# Fitting a nanobody to primosomal replication protein N

The target, primosomal replication protein N from a Burkholderiales bacterium: MNRMSMSGKLIGADALRHTPAGVPLVNRRLRHVSDQMEAGVARRVECEIEVIALADQAMRLSTVADGESVRLSGFLANRSRASSHIVLHVNAIDTE

The starting nanobody: QVQLVESGGGLVQAGGSLRLSCAASGSFSSIKVMGWYRQAPGKQREVVATSFERGVAYYADSVKGRFTISRDNDKNTVDLQMNNLKPEDTADYYCRAVVRSWSGTTLGYWGQGTQVTVSS

Folding the sequences together gives this model.
């Protein structure tokens, strides 16, 4: 199973692009802040992940301004075969 | 800092046409996205049409072929030409703009809305 969901603020708005096949595509970053319980101890967690969206999800993600909150769901993959940089591939967006 | 003002709403009979307009004013370096959303009573706000940079437009399936979005970057306006209107198009219509600030970040704004009523 490879599924992830994370809430945060969208930043780093790239221009809407297209794949060679003409599918809309956008890259952004999701900045997350939360308080988590780990081994019985509360800690503040901050992290940032690159996200990519295609087709209808790209169109929707492109309309979200910097600093606006979303919950994104999808799967994780390397940016490329030669990279260990992880990207979230978005398949669901909740702007609520 | 940025204000969106909608106009063009009203009452029209089914099969008729209306043209909505939205003007953006205030301090920004450019407009990334302008578009139209709508909300019918008891329903969630939904996208109608969006105009992206470089002339790319997106339409909801329910309005394709009937509605046309157009954008004037010199006037910072976006228009929605609505043809062959149906009673199910009745809603409050909201303008949205996503602008680039002078620092390079983006900021989102909503208009106050304009009512469109399509009678049978």
């Amino acid at each position: 199973m490879n599924r992830m969901s994370m809430s945060g603020k969208l930043i780093g708005a790239d221009a809407l692009r297209h794949t060679p096949a003409g599918v809309p595509l956008v890259n952004r970053r999701l900045r997350h802040v939360s308080d988590q319980m780990e081994a019985g101890v509360a800690r503040r967690v901050e992290c940032e992940i690159e996200v990519i969206a295609l087709a209808d999800q790209a169109m929707r993600l492109s309309t979200v301004a910097d600093g606006e909150s979303v919950r994104l769901s999808g799967f994780l993959a390397n940016r490329s075969r030669a990279s260990s940089h992880i990207v979230l591939h978005v398949n669901a967006i909740d702007t609520e | 800092q940025v204000q969106l003002v909608e106009s063009g709403g009203g009452l029209v009979q089914a099969g008729g046409s209306l043209r909505l307009s939205c003007a953006a004013s205030g301090s920004f370096s450019s407009i990334k996205v302008m578009g139209w959303y709508r909300q019918a009573p008891g329903k969630q706000r939904e996208v109608v049409a969006t105009s992206f940079e470089r002339g790319v437009a997106y339409y909801a399936d329910s309005v394709k072929g009937r509605f046309t979005i157009s954008r004037d970057n010199d006037k910072n306006t976006v228009d929605l030409q609505m043809n062959n209107l149906k009673p199910e198009d009745t809603a409050d219509y909201y303008c949205r703009a996503v602008v680039r600030s002078w620092s390079g970040t983006t900021l989102g704004y909503w208009g106050q809305g304009t009512q469109v009523t399509v009678s049978s």

The target site combines helical residues (Asp56, Met59, Arg60, Ser62, Thr63), loops (Ala13 to Leu16, Val64 to Asp66) and strand residues (His18, Glu68). Numbering is sequential along each chain and follows no antibody scheme.

All structures and binding outcomes here are computed, not measured. Each candidate makes substitutions in the template, the best binder so far.

## 1. p.Tyr58Arg

Problem: Does p.Tyr58Arg cost us any predicted binding?

Solution: Yes, predicted binding falls. Tyr58 in CDR2 rests against target Met59, whereas the arginine candidate cannot be placed reliably. An aromatic ring probably suits that greasy neighbour better than a charge does. The template stays.

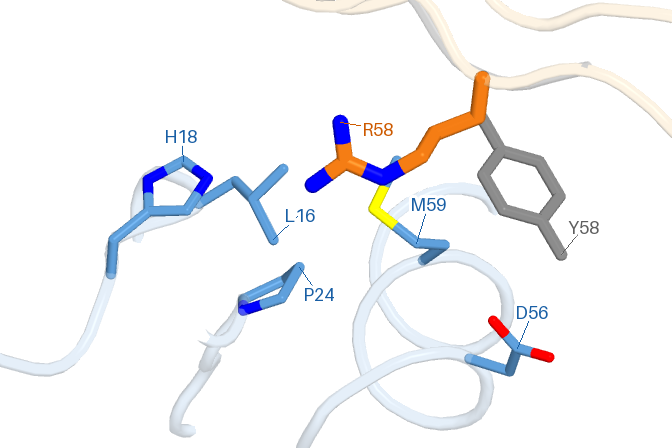
Binder p.Tyr58Arg near target Asp56 and Met59, with the old side chain gray, the new one orange and target residues blue. In every panel, a dashed line is a polar contact in that particular model; the discussion ignores those that don't recur across predictions.

## 2. p.Thr106Tyr

Problem: What is your verdict on p.Thr106Tyr: help, hindrance or neither?

Solution: A predicted hindrance, so it is dropped. Thr106 in CDR3 touches target Ala13 and hydrogen-bonds with target Asp66. Tyrosine yields no dependable pose, perhaps because its ring crowds this close approach.

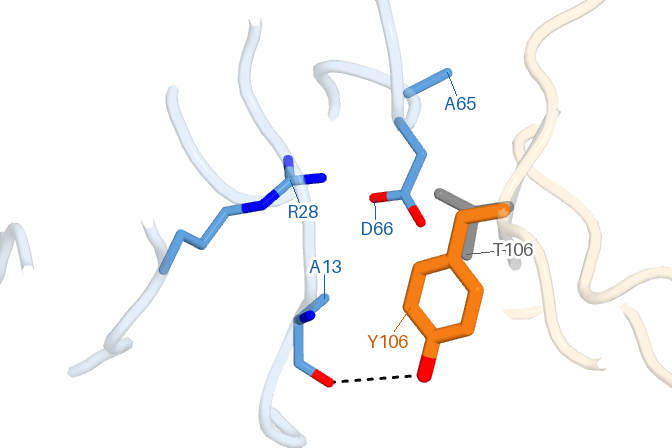
Binder p.Thr106Tyr near target Ala13 and Asp66.

## 3. p.Arg96Leu

Problem: Is p.Arg96Leu enhancing, neutral or detrimental to modelled affinity?

Solution: Detrimental, and the template stands. Arg96 in CDR3 forms a salt bridge with target Glu68 and hydrogen-bonds to the backbone of target Thr63. Leucine's side chain can do neither, which may explain the candidate's uncertain placement.

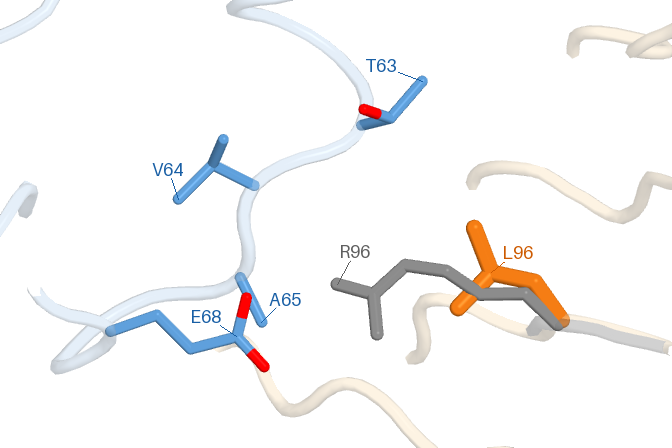
Binder p.Arg96Leu near target Thr63 and Glu68.

## 4. p.Val33Asn/p.Gly55Asn

Problem: Does p.Val33Asn/p.Gly55Asn undermine what the template does well?

Solution: No, it improves predicted binding and becomes the template. Val33 in CDR1 only grazes target Ser62 and Thr63, while Asn33 hydrogen-bonds to the former's backbone and packs against the latter. Binder position 55, in CDR2, makes no lasting contact before or after, and binder Tyr58 gains contact with target Asp56. This candidate cannot separate the effects of the two substitutions.

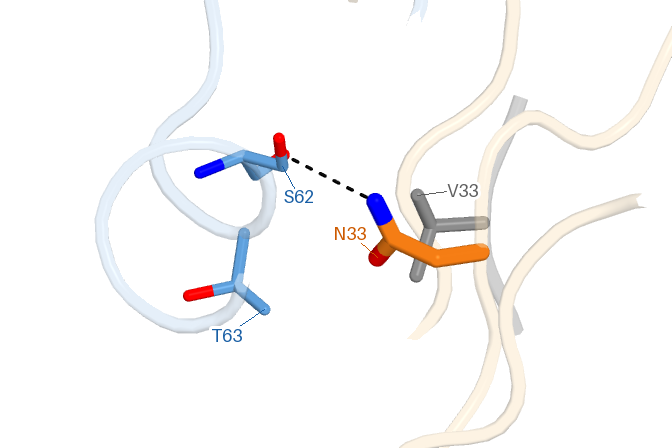
Binder p.Val33Asn near target Ser62 and Thr63.

## 5. p.Thr106Ser

Problem: What is the predicted effect of p.Thr106Ser?

Solution: Neutral. Serine preserves threonine's hydrogen bonds with target Asp66, suggesting that the extra methyl group contributes little. The template keeps threonine.

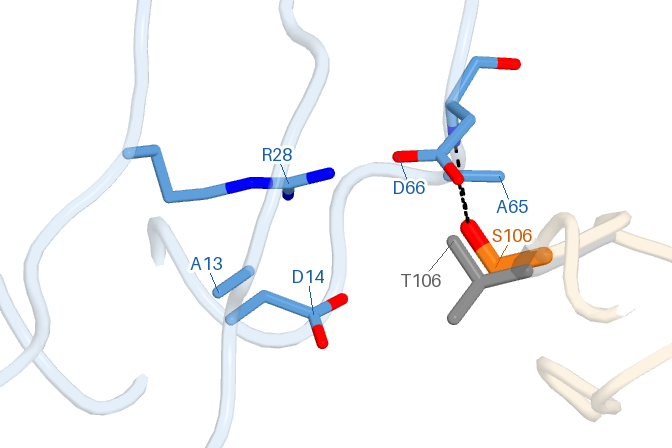
Binder p.Thr106Ser near target Ala13 and Asp66.

## 6. p.Tyr58Phe/p.Arg96Met

Problem: Is p.Tyr58Phe/p.Arg96Met deleterious to computed binding?

Solution: Yes, severely, and neither substitution is kept. Phenylalanine removes the hydroxyl from a ring lying against target Asp56 and Met59, and methionine removes the charge paired with target Glu68. No credible complex emerges. The earlier leucine result makes losing binder Arg96 a suspect, but either change could contribute.

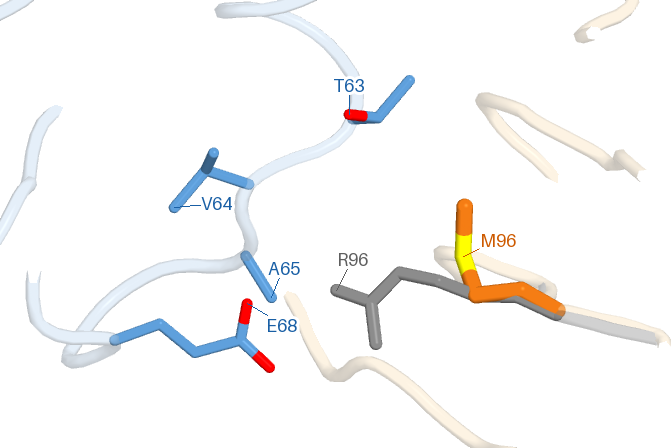
Binder p.Arg96Met near target Thr63 and Glu68.

## 7. p.Phe52Glu

Problem: Does p.Phe52Glu cost us anything?

Solution: Yes, much predicted binding is lost, so phenylalanine stays. Phe52 in CDR2 covers target Leu16, Met59 and Thr63. With glutamate the binder finds no settled position, plausibly because burying a charge on this largely nonpolar patch is costly.

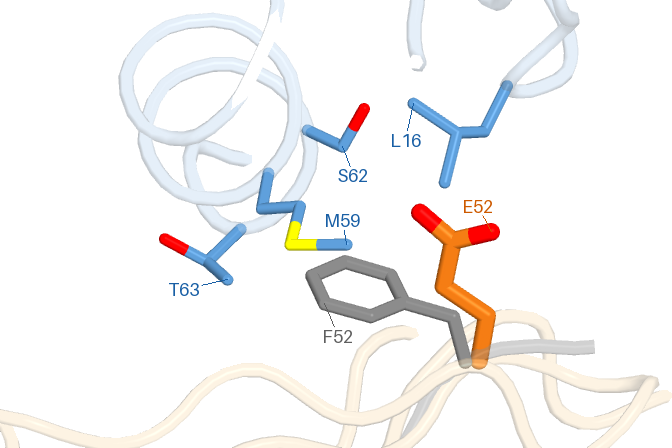
Binder p.Phe52Glu near target Leu16, Met59 and Thr63.

## 8. p.Val98Asp

Problem: Would you call p.Val98Asp a help, a hindrance or neither?

Solution: A major predicted hindrance, and it is discarded. Val98 in CDR3 sits against target Thr63 and Ala65, while aspartate leaves the pose unresolved. A carboxylate there would probably shed water without gaining a positive partner.

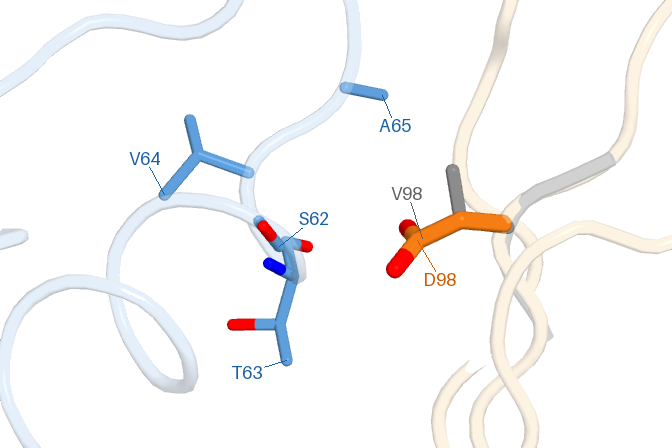
Binder p.Val98Asp near target Thr63 and Ala65.

## 9. p.Ala57Gly/p.Gly104Pro

Problem: How would you classify p.Ala57Gly/p.Gly104Pro: enhancing, neutral or detrimental?

Solution: Detrimental to predicted affinity, leaving the template unchanged. Binder Ala57 (CDR2) only brushes target Met59, as binder Gly104 (CDR3) does target Ala13. Such faint contacts do not explain why the pose becomes uncertain, though either substitution might alter loop shape.

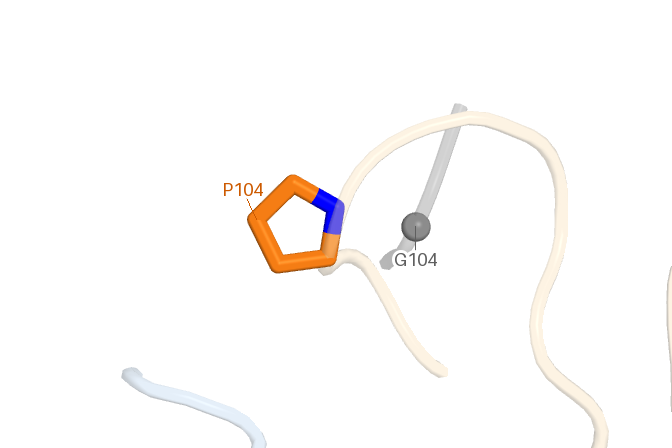
Binder p.Gly104Pro, with no target residue close enough to draw.

## 10. p.Lys32Leu

Problem: Does p.Lys32Leu undermine the template's predicted binding?

Solution: No, it builds on it and is carried forward. Lys32 in CDR1 holds a positive charge near target Arg28, whereas Leu32 packs against target Asp14. Relief of repulsion, added packing or both may account for the gain.

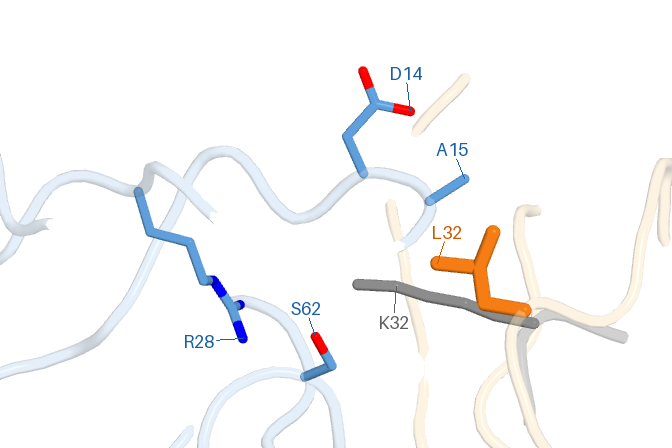
Binder p.Lys32Leu near target Asp14 and Arg28.

## 11. p.Asn33Val

Problem: What, briefly, does p.Asn33Val do to modelled binding?

Solution: The effect is strongly negative, so asparagine remains. Valine cannot supply its side-chain hydrogen bond to the backbone of target Ser62, and no reliable pose appears. Because binder Asn55 is retained, this reversal shows that Asn33 itself matters in this template.

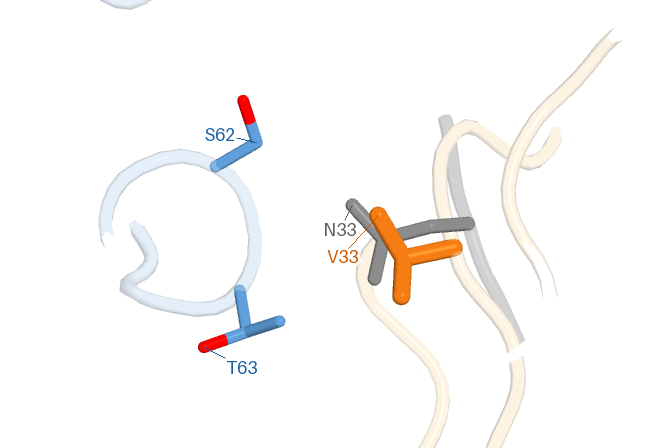
Binder p.Asn33Val near target Ser62 and Thr63.

## 12. p.Thr106Gly

Problem: Is p.Thr106Gly deleterious to binding?

Solution: No, it is predicted to be highly advantageous and becomes the template. Threonine's side-chain bonds to target Asp66 and its contact with target Ala13 disappear, but glycine bonds to Asp66 through its main chain, including a backbone-to-backbone link. Binder Leu32 now reaches target Ala13, and binder Thr105 rests on target Asp66. Removing the side chain may let the loop settle more snugly.

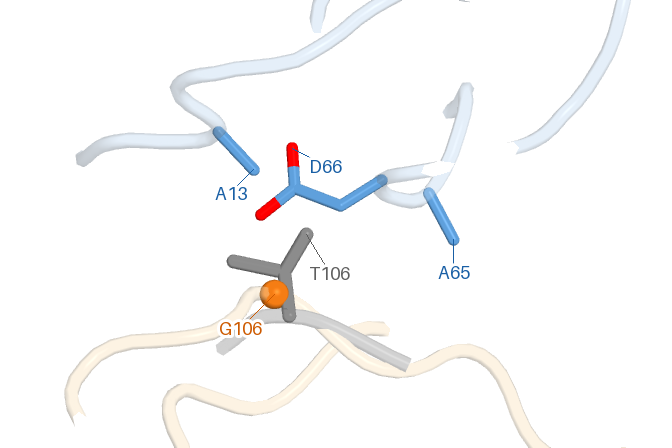
Binder p.Thr106Gly near target Ala13, Ala65 and Asp66.

## 13. p.Asn33Gln

Problem: Is there any cost to p.Asn33Gln?

Solution: Yes, a large loss of predicted binding, so the template stands. Asparagine bonds to the backbone of target Ser62 and leans on target Thr63. Glutamine bonds to the Thr63 backbone instead, and binder Val98 loses contact with that residue. The amide is the same, so its reach appears to matter.

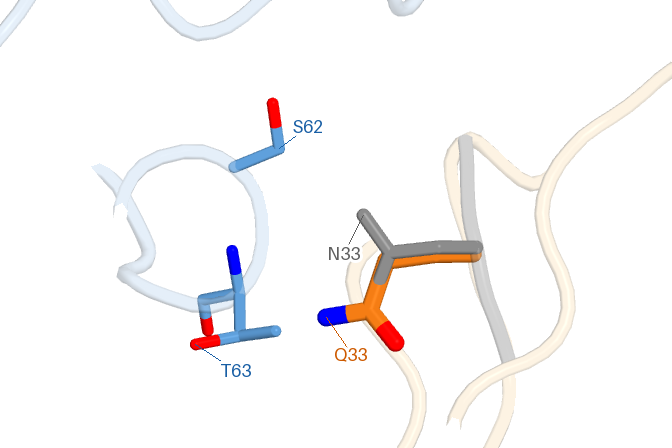
Binder p.Asn33Gln near target Ser62 and Thr63.

## 14. p.Gly108Tyr

Problem: Does p.Gly108Tyr help, hinder or do neither?

Solution: It greatly hinders predicted binding and is dropped. Gly108 in CDR3 scarcely meets target Ala65, and tyrosine gives no trustworthy placement. The ring may not fit, or the loop may need glycine's flexibility.

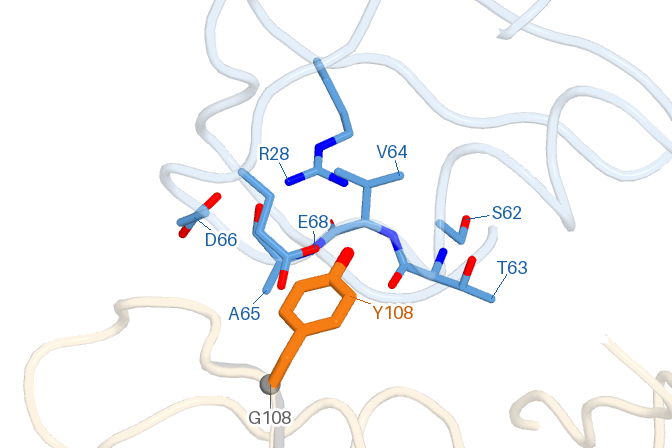
Binder p.Gly108Tyr near target Ala65, Asp66 and Glu68.

## 15. p.Gly106Leu/p.Gly108Leu

Problem: Is p.Gly106Leu/p.Gly108Leu enhancing, neutral or detrimental?

Solution: Very detrimental to computed affinity, so both glycines stay. In the template, Gly106 bonds to target Asp66 and Gly108 skims target Ala65. With leucines, the complex is poorly defined. Crowding is plausible, but neither substitution can be blamed alone.

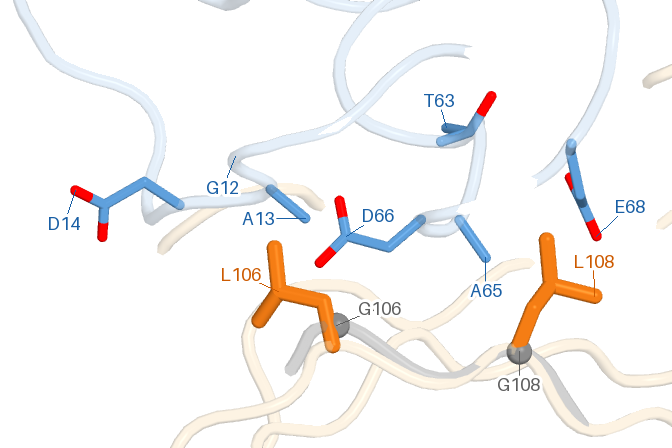
Binder p.Gly106Leu/p.Gly108Leu near target Ala13, Ala65 and Asp66.

## 16. p.Gly106Ala

Problem: Does p.Gly106Ala undermine the template?

Solution: Yes, predicted binding drops sharply, and glycine is retained. Alanine touches target Ala15 instead of bonding with target Asp66, and binder Leu32 loses target Ala13 and Asp14. Size alone is an incomplete explanation, since serine and threonine are tolerated in earlier designs. Their hydroxyl bonds may partly repay the cost of a side chain, which alanine cannot do.

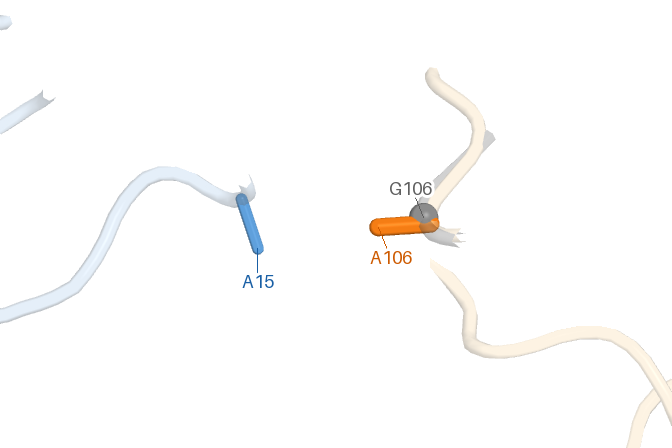
Binder p.Gly106Ala near target Ala15.

## What the target favors

The best design overall: QVQLVESGGGLVQAGGSLRLSCAASGSFSSILNMGWYRQAPGKQREVVATSFERNVAYYADSVKGRFTISRDNDKNTVDLQMNNLKPEDTADYYCRAVVRSWSGTGLGYWGQGTQVTVSS

It carries p.Lys32Leu/p.Val33Asn/p.Gly55Asn/p.Thr106Gly and is predicted to bind far better than the start, with a confidently modelled interface.

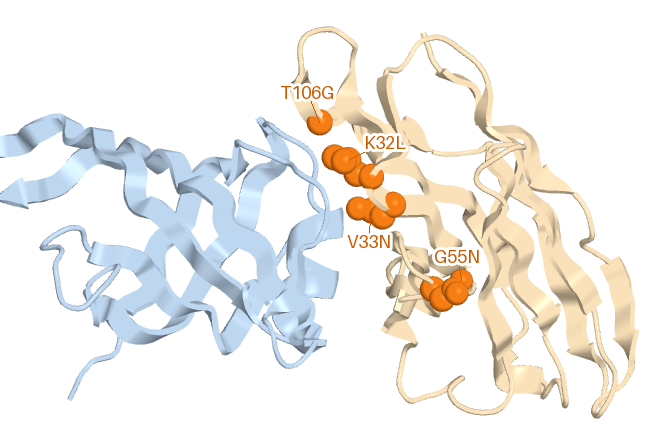
The final complex, with the target pale blue, the binder pale orange and side chains that differ from the start as orange spheres.

Against the target's helical residues, the predictions favor aromatic packing by binder Phe52 and Tyr58 around target Met59, and nonpolar binder Val98 on target Thr63. They also favor precisely placed polar groups: binder Asn33 for the backbone of target Ser62, and binder Arg96 for target Glu68.

At the target's loops, they favor leucine over lysine at binder position 32, and glycine at 106 for backbone pairing with target Asp66. In the final model, binder Thr50 and Thr105 add packing and binder Arg100 forms a salt bridge with target Asp14, though no candidate varies them.

The predictions argue against charges at binder positions 52, 58 and 98, losing the arginine at 96, valine or glutamine at 33, alanine at 106, and bulky side chains at 106 or 108.